# Fitting an antibody to a Vibrio helix-turn-helix protein

Our target was an HTH cro/C1-type domain-containing protein from Vibrio, possibly just one domain of it. The site was a largely helical patch with adjoining loops, and the binder was an antibody Fv.

Here is the target: MQPNNVNALPSSSDLTSSSTCQLINELRSKRNRINMSQEDLASFCDTSASHISKIENLRVVPRLDTFLRMCLALNVEVTILTR

And here is the starting design: VH: EVQLQESGPSLVKPSQTLSLTCSVTGDSVSSNNWSWIRKFPGNKLEYMGYIESSGSTEYHPSLKSRISITRDTSKNQYYLQLNSVTTEDTATYYCASGPGLVWGAGTTVTVSS VL: DIVLTQSPATLSVTPGDSVSLSCRASQSVIKLLHWYQQKSHESPRLLIKYASTRESGIPSRFSGSGSGTDFTLSINSVETEDFGMYFCQQLVEFPYTFGGGTKLEIK

In silico complex, binder last:
Amino acid sequence: MQPNNVNALPSSSDLTSSSTCQLINELRSKRNRINMSQEDLASFCDTSASHISKIENLRVVPRLDTFLRMCLALNVEVTILTR
Amino acid sequence: EVQLQESGPSLVKPSQTLSLTCSVTGDSVSSNNWSWIRKFPGNKLEYMGYIESSGSTEYHPSLKSRISITRDTSKNQYYLQLNSVTTEDTATYYCASGPGLVWGAGTTVTVSS
Amino acid sequence: DIVLTQSPATLSVTPGDSVSLSCRASQSVIKLLHWYQQKSHESPRLLIKYASTRESGIPSRFSGSGSGTDFTLSINSVETEDFGMYFCQQLVEFPYTFGGGTKLEIK
Repeated sequence: MQPNNVNALPSSSDLTSSSTCQLINELRSKRNRINMSQEDLASFCDTSASHISKIENLRVVPRLDTFLRMCLALNVEVTILTR
Repeated sequence: EVQLQESGPSLVKPSQTLSLTCSVTGDSVSSNNWSWIRKFPGNKLEYMGYIESSGSTEYHPSLKSRISITRDTSKNQYYLQLNSVTTEDTATYYCASGPGLVWGAGTTVTVSS
Repeated sequence: DIVLTQSPATLSVTPGDSVSLSCRASQSVIKLLHWYQQKSHESPRLLIKYASTRESGIPSRFSGSGSGTDFTLSINSVETEDFGMYFCQQLVEFPYTFGGGTKLEIK
């Protein structure tokens, strides 16, 4: 069953939205831990500080390429477990 | 605008507890990450640990058994407590925002009998 | 712990010279590396963040470059106020270790 609100703000009742919120919050925590500004992260990701702010405040869901750029900028490795 | 000032004793006897205070102005101690960094004789810097805006802490593994970093939001201060000091803890101690964005003036602590 | 090795340990120059200070990491730190200056009787101050971004208020004669394991701080036309200690720091994993420093002194 595909979600029909993939562009909507995450909610706690949506399993994919909950996982998205968790992943975004972990990246936000990593960025804050080293006091990296949203502007600095945006520069690494080739995007705007406004866009990073919206992602971190859970107002938009990032495209996968933006998400992966955020991970690379913060030294976070992403993998898929196929079990 | 963000300013940090260390305070505490300049001399501590071996086996005692070193207690330092960092007073923060221009930002809330609950809104940022705050760290303690020390510089040994010979110019070696050590990142001792930090307290996050959430109140969570992380400590250098070599200090984990005897270090504590806490805060008091009503006084806008955060603190270093280092137990069981030895002469090897003689250093200049700095408080800093994050990894070192803004530094305090530093306070020199000598551990000696 | 990630080890940062700074070279040279001491660099003696005349005002007006251009210099480069090296910081090498024992493993990749990507671009999560800061440079600090500490003058006599002062606390450290941040010069360059994330390998190459100059902090606000830092003179344009300071620049940083590198990624991965090899990083350089460059000072174009050293001024008398530039003498002091320079440290690098990695931010990729805790503890956020510092290099041993380079002393920039007058020849």

Every structure and binding outcome you will meet was computed, not measured. Residues are numbered sequentially along each chain; those marked heavy or light are the antibody's.

At the outset, target I34 lay against heavy P99 and light L32, L91 and Y96, while target N35 hydrogen-bonded with heavy N32 and N33. Salt bridges joined target R33 to heavy E52 and target D40 to light K49. Light Y50 covered target M36, D40 and F44. This design was our first lead.

## 1. Heavy N33Q + light Y50T

After heavy N33Q + light Y50T, the antibody was predicted to bind more loosely than the current lead, and neither change was kept. Heavy N33 had hydrogen-bonded to target N35 and the backbone of target N32, and light Y50 to the backbone of target M36. The variant could not be placed reliably. A longer amide or a missing ring might each have spoiled the fit.

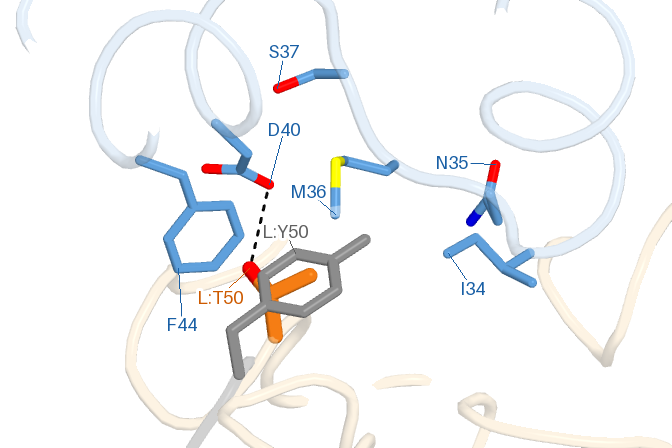
Light Y50T near target M36, D40 and F44, with the old side chain gray, the new one orange and target residues blue. Each close-up shows one of several predicted models, with close polar atoms joined by dashes; the text goes by what most predictions agree on, which may be fewer bonds.

## 2. Heavy E52Q + light L32E

Predicted binding deteriorated after heavy E52Q + light L32E, so the lead stayed. No dependable pose emerged, but consider the chemistry. Heavy 52 lost the charge that had paired with target R33, and light 32 gained a charge where it had touched the greasy target I34. Either could have been costly.

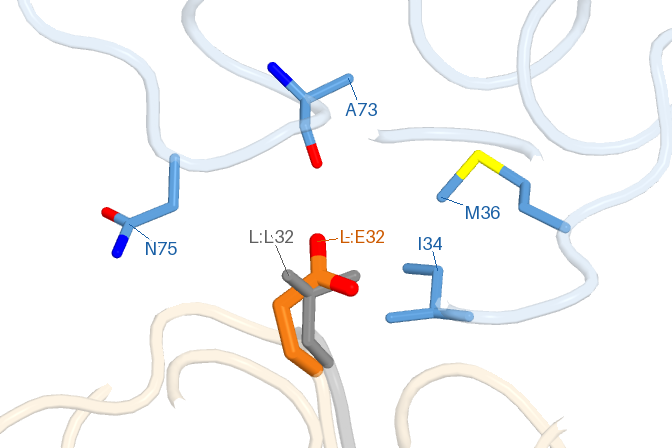
Light L32E, laid onto the earlier design's pose, beside target I34, M36, A73 and N75.

## 3. Heavy E52Q + heavy G98E + light K31L + light K49Y

In the heavy E52Q + heavy G98E + light K31L + light K49Y variant, modelled binding was weaker than in the current lead, which we kept. Heavy G98 had grazed target N35, and light K31 had rested on target F44. The new arrangement was uncertain. Removing the charged partners of target R33 and D40 was a plausible cause, though no change was tested alone.

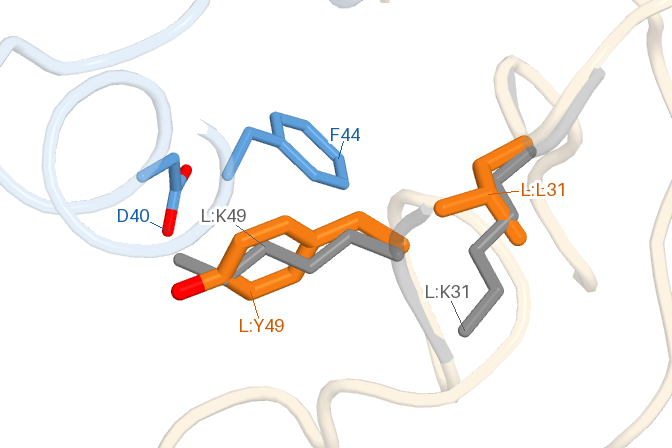
Light K31L + light K49Y, laid onto the earlier design's pose, with target D40 and F44.

## 4. Heavy S97T + light L91I

Heavy S97T + light L91I, compared with the current lead, produced tighter predicted binding, and both changes were carried forward. Heavy 97 still only brushed target N35, and light 91 still sat against target I34, while light Y96 lost its contact with that residue. Both new side chains branched closer to the backbone, but the contacts did not explain the gain.

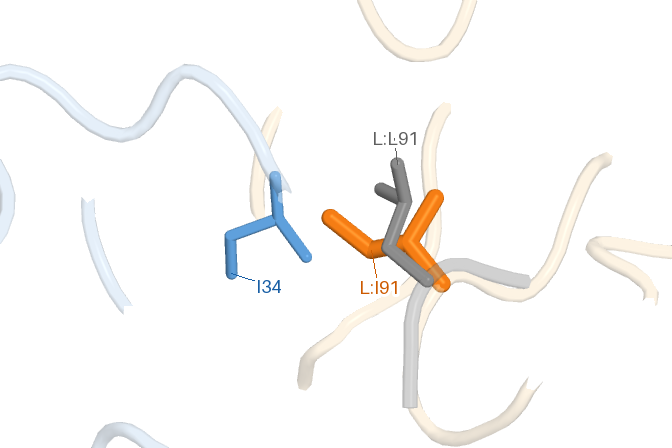
Light L91I beside target I34.

## 5. Light Y50R

With light Y50R present, the antibody's hold was predicted to loosen greatly, and the change was dropped. The tyrosine had lain across target M36, D40 and F44; arginine gave no trustworthy pose. You might have expected a positive charge to suit target D40, but the neighbouring methionine and phenylalanine probably favored an aromatic ring.

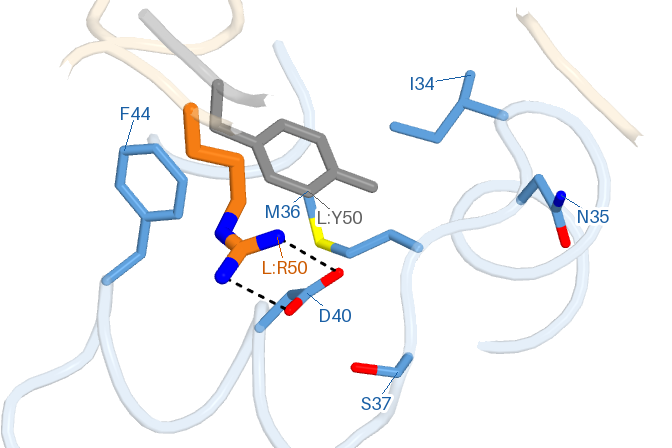
Light Y50R with target M36, D40, F44 and their neighbours.

## 6. Light I30T + light V92A

After light I30T + light V92A, the antibody was predicted to bind more tightly, and this became the current lead. Both smaller residues kept touching target N75. Light A92 added a backbone hydrogen bond to target K30, and light L32 now reached target L74 and N75. Trimming bulk may have let these loops settle closer, although we cannot divide the credit between the changes.

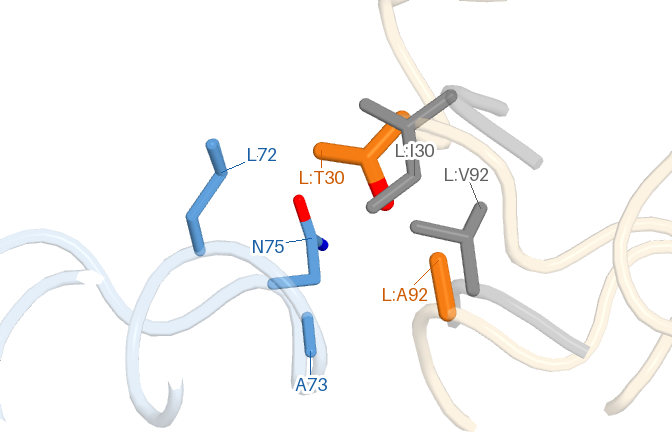
Light I30T + light V92A near target L72, A73 and N75.

## 7. Light Y50M

Computed binding deteriorated after light Y50M, so the tyrosine stayed. Methionine kept the contact with target M36 but gave up target D40 and F44. This suggested that being hydrophobic was not enough: a thin, flexible chain could not cover the surface that the broad ring had spanned.

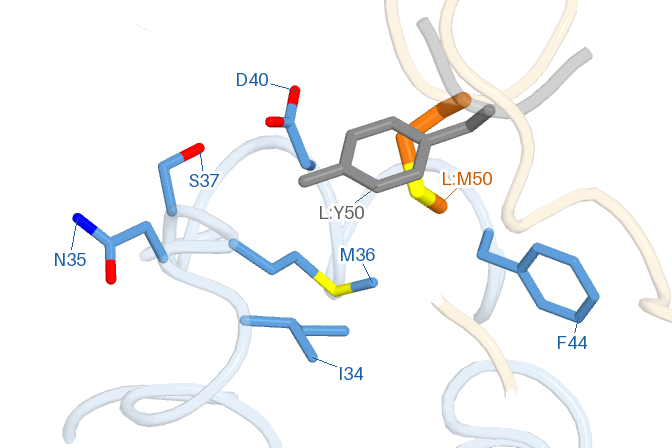
Light Y50M facing the target patch around M36, D40 and F44.

## 8. Light V29I

In the light V29I variant, predicted binding was about as strong as in the current lead, which remained in place. Valine and isoleucine alike only skimmed target N75, so the extra carbon apparently found little to do.

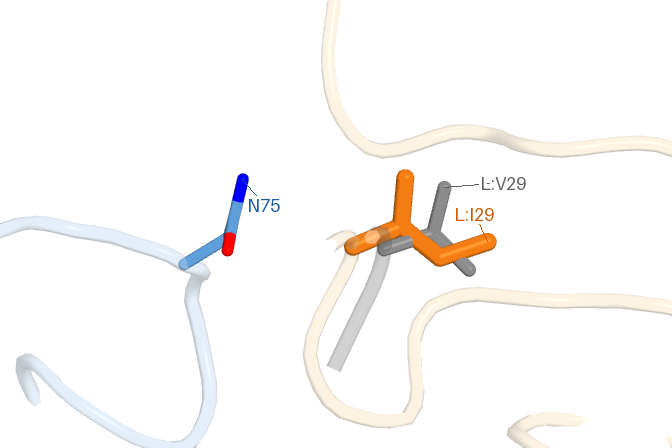
Light V29I with target N75.

## 9. Light S28F

Light S28F, set against the current lead, produced tighter modelled binding and was adopted. Serine had scarcely reached target N75, whereas phenylalanine leaned on target L72. Light T30 also gained a hydrogen bond to the backbone of target L72, and heavy N33 nestled against target N35. The added hydrophobic contact and these adjustments seemingly outweighed a loss elsewhere: the salt bridge from heavy E52 to target R33.

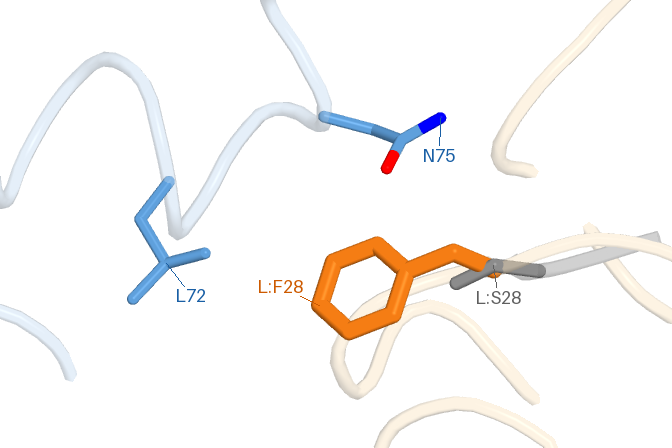
Light S28F alongside target L72 and N75.

## 10. Heavy G98D + heavy P99T + light T30D + light K49H

With heavy G98D + heavy P99T + light T30D + light K49H in place, the expected hold loosened sharply, and the set was discarded. In the lead, heavy G98 and P99 bordered target N35, light T30 bonded to the backbone of target L72, and light K49 paired with target D40. The variant had no reliable pose. New acids at the interface and a lost lysine charge could all have contributed.

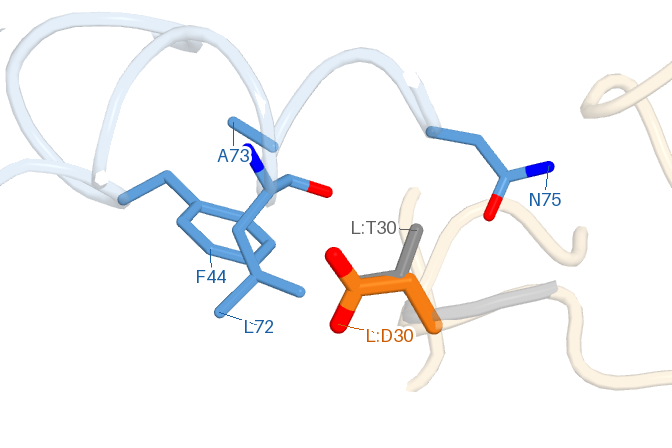
Light T30D, laid onto the earlier design's pose, near target F44, L72, A73 and N75.

## 11. Light T30S

After light T30S, the antibody was expected to bind much as before, and the lead kept its threonine. Serine preserved the hydrogen bond to the backbone of target L72 while losing the packing against target N75. The natural inference was that the hydroxyl mattered more here than the methyl group.

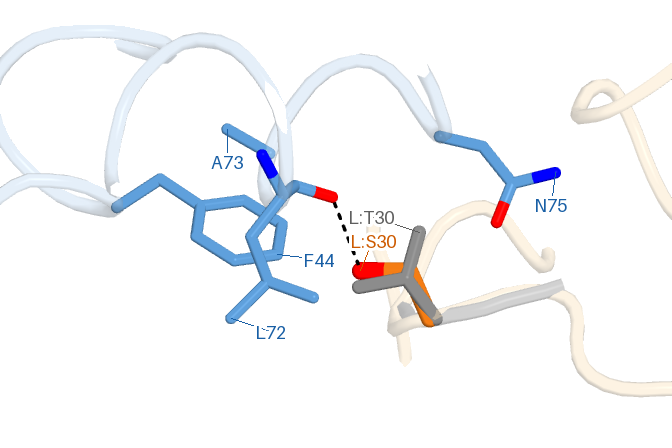
Light T30S among target F44, L72, A73 and N75.

## 12. Heavy Y50L + light I91L

Predicted binding remained comparable after heavy Y50L + light I91L, and the lead was unchanged. Heavy Y50 by now only grazed target R33, as did its replacement, and light 91 stayed on target I34. Heavy E52 regained its salt bridge to target R33, and heavy P99 its contact with target I34. However, heavy N33 stopped packing against target N35, and light L32 against target I34. Gains and losses may have cancelled.

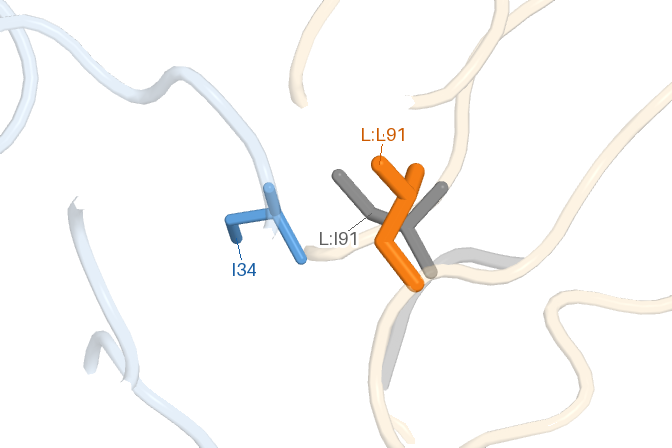
Light I91L next to target I34.

## 13. Heavy P99Y

In the heavy P99Y variant, computed binding was far weaker than in the current lead, so proline stayed. Both residues lay against target N35, which left the drop unexplained by contacts. Perhaps proline's rigid ring had shaped this CDR-H3 loop, or perhaps tyrosine was too bulky.

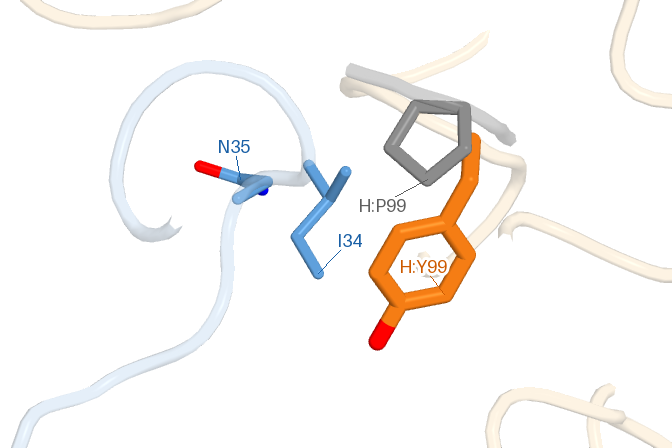
Heavy P99Y with target I34 and N35.

## 14. Light T30R + light K31Y

Light T30R + light K31Y, compared with the current lead, produced much looser predicted binding and was set aside. Light 31 still touched target F44. Light R30 leaned on target L72 but lost threonine's backbone hydrogen bond there and its contact with target N75, while light F28 came off target L72.

Across the interface, heavy N33 lost its hold on target N35, though the heavy chain gained packing at target R33 and I34. The larger side chains may have shifted the whole antibody.

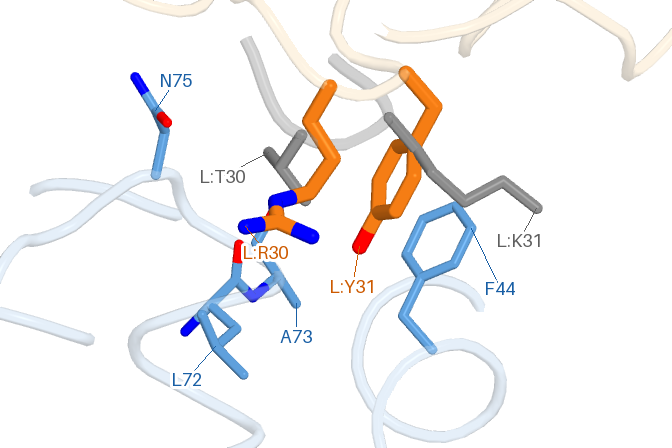
Light T30R + light K31Y near target F44, L72, A73 and N75.

## 15. Light V29I

With light V29I present, this time beside light F28, the antibody's grip was predicted to hold steady, and valine was retained. Once again, either residue made only glancing contact with target N75. A new neighbour had evidently not given this position a larger role.

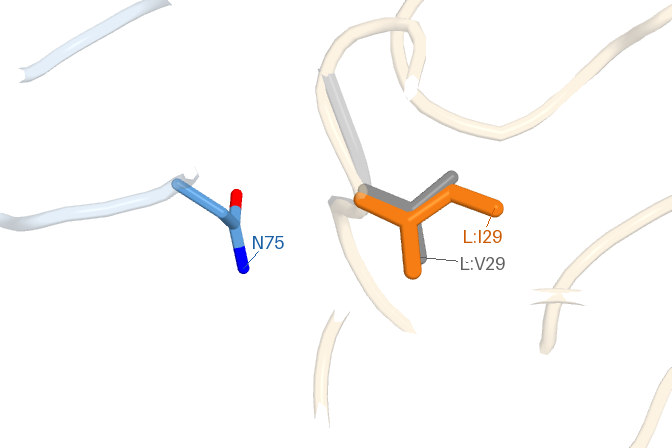
Light V29I beside target N75.

## 16. Heavy Y50L + heavy E58D + light E55M + light I91L

After heavy Y50L + heavy E58D + light E55M + light I91L, the antibody was predicted to bind more tightly than the current lead, and the whole set was kept. Heavy E58 had made no lasting contact, but heavy D58 formed a salt bridge with target R33. Heavy E52 recovered its own, and heavy L50 pressed against the same arginine. Light L91 stayed on target I34, the other packing trades of step 12 recurred, and light 55 had no steady target contact before or after.

Recall that the leucine pair alone had left predicted binding about the same. That made heavy D58 an attractive explanation, but its effect was never separated from that of light M55.

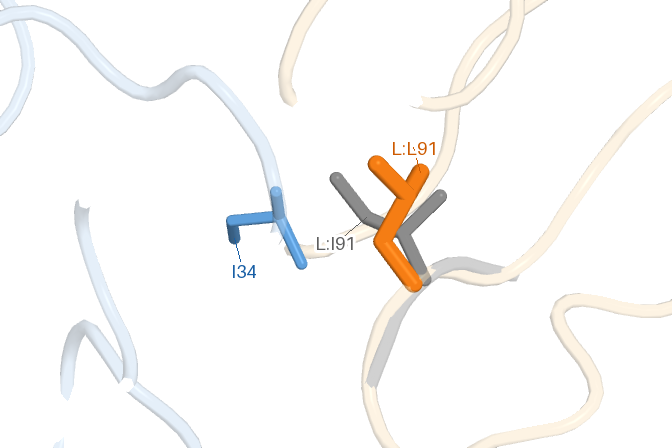
Light I91L shown with target I34.

## What this target wants from a binder

The design from step 16 was the best overall, with predicted binding far better than the start. It carried heavy Y50L + E58D + S97T and light S28F + I30T + E55M + V92A, with light 91 back at leucine.

Here is its sequence: VH: EVQLQESGPSLVKPSQTLSLTCSVTGDSVSSNNWSWIRKFPGNKLEYMGLIESSGSTDYHPSLKSRISITRDTSKNQYYLQLNSVTTEDTATYYCATGPGLVWGAGTTVTVSS VL: DIVLTQSPATLSVTPGDSVSLSCRASQFVTKLLHWYQQKSHESPRLLIKYASTRMSGIPSRFSGSGSGTDFTLSINSVETEDFGMYFCQQLAEFPYTFGGGTKLEIK

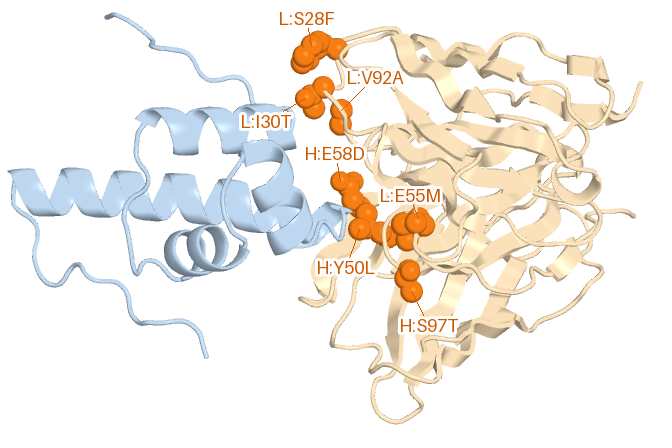
The whole final complex, with the target pale blue, the binder pale orange and side chains that differ from the start as orange spheres.

So what did the predictions favor? In the confidently modelled final complex, target I34 had a hydrophobic surround of heavy P99 and light L91 and Y96, with isoleucine also acceptable at light 91. Target N35 had short amide partners in heavy N32 and N33. Target R33 met acids at heavy 52 and 58, with leucine alongside at heavy 50, and target D40 met light K49.

The predictions also favored aromatic rings at light 50, over target M36, D40 and F44, and at light 28, against target L72. Small residues suited the stretch near target N75: a hydroxyl-bearing one at light 30 and alanine at light 92.

They disfavored swapping light Y50 for a non-aromatic residue, or heavy P99 for tyrosine. Less certainly, since these changes came in groups, they argued against removing the salt-bridging charges or placing charged side chains at light 30 or 32.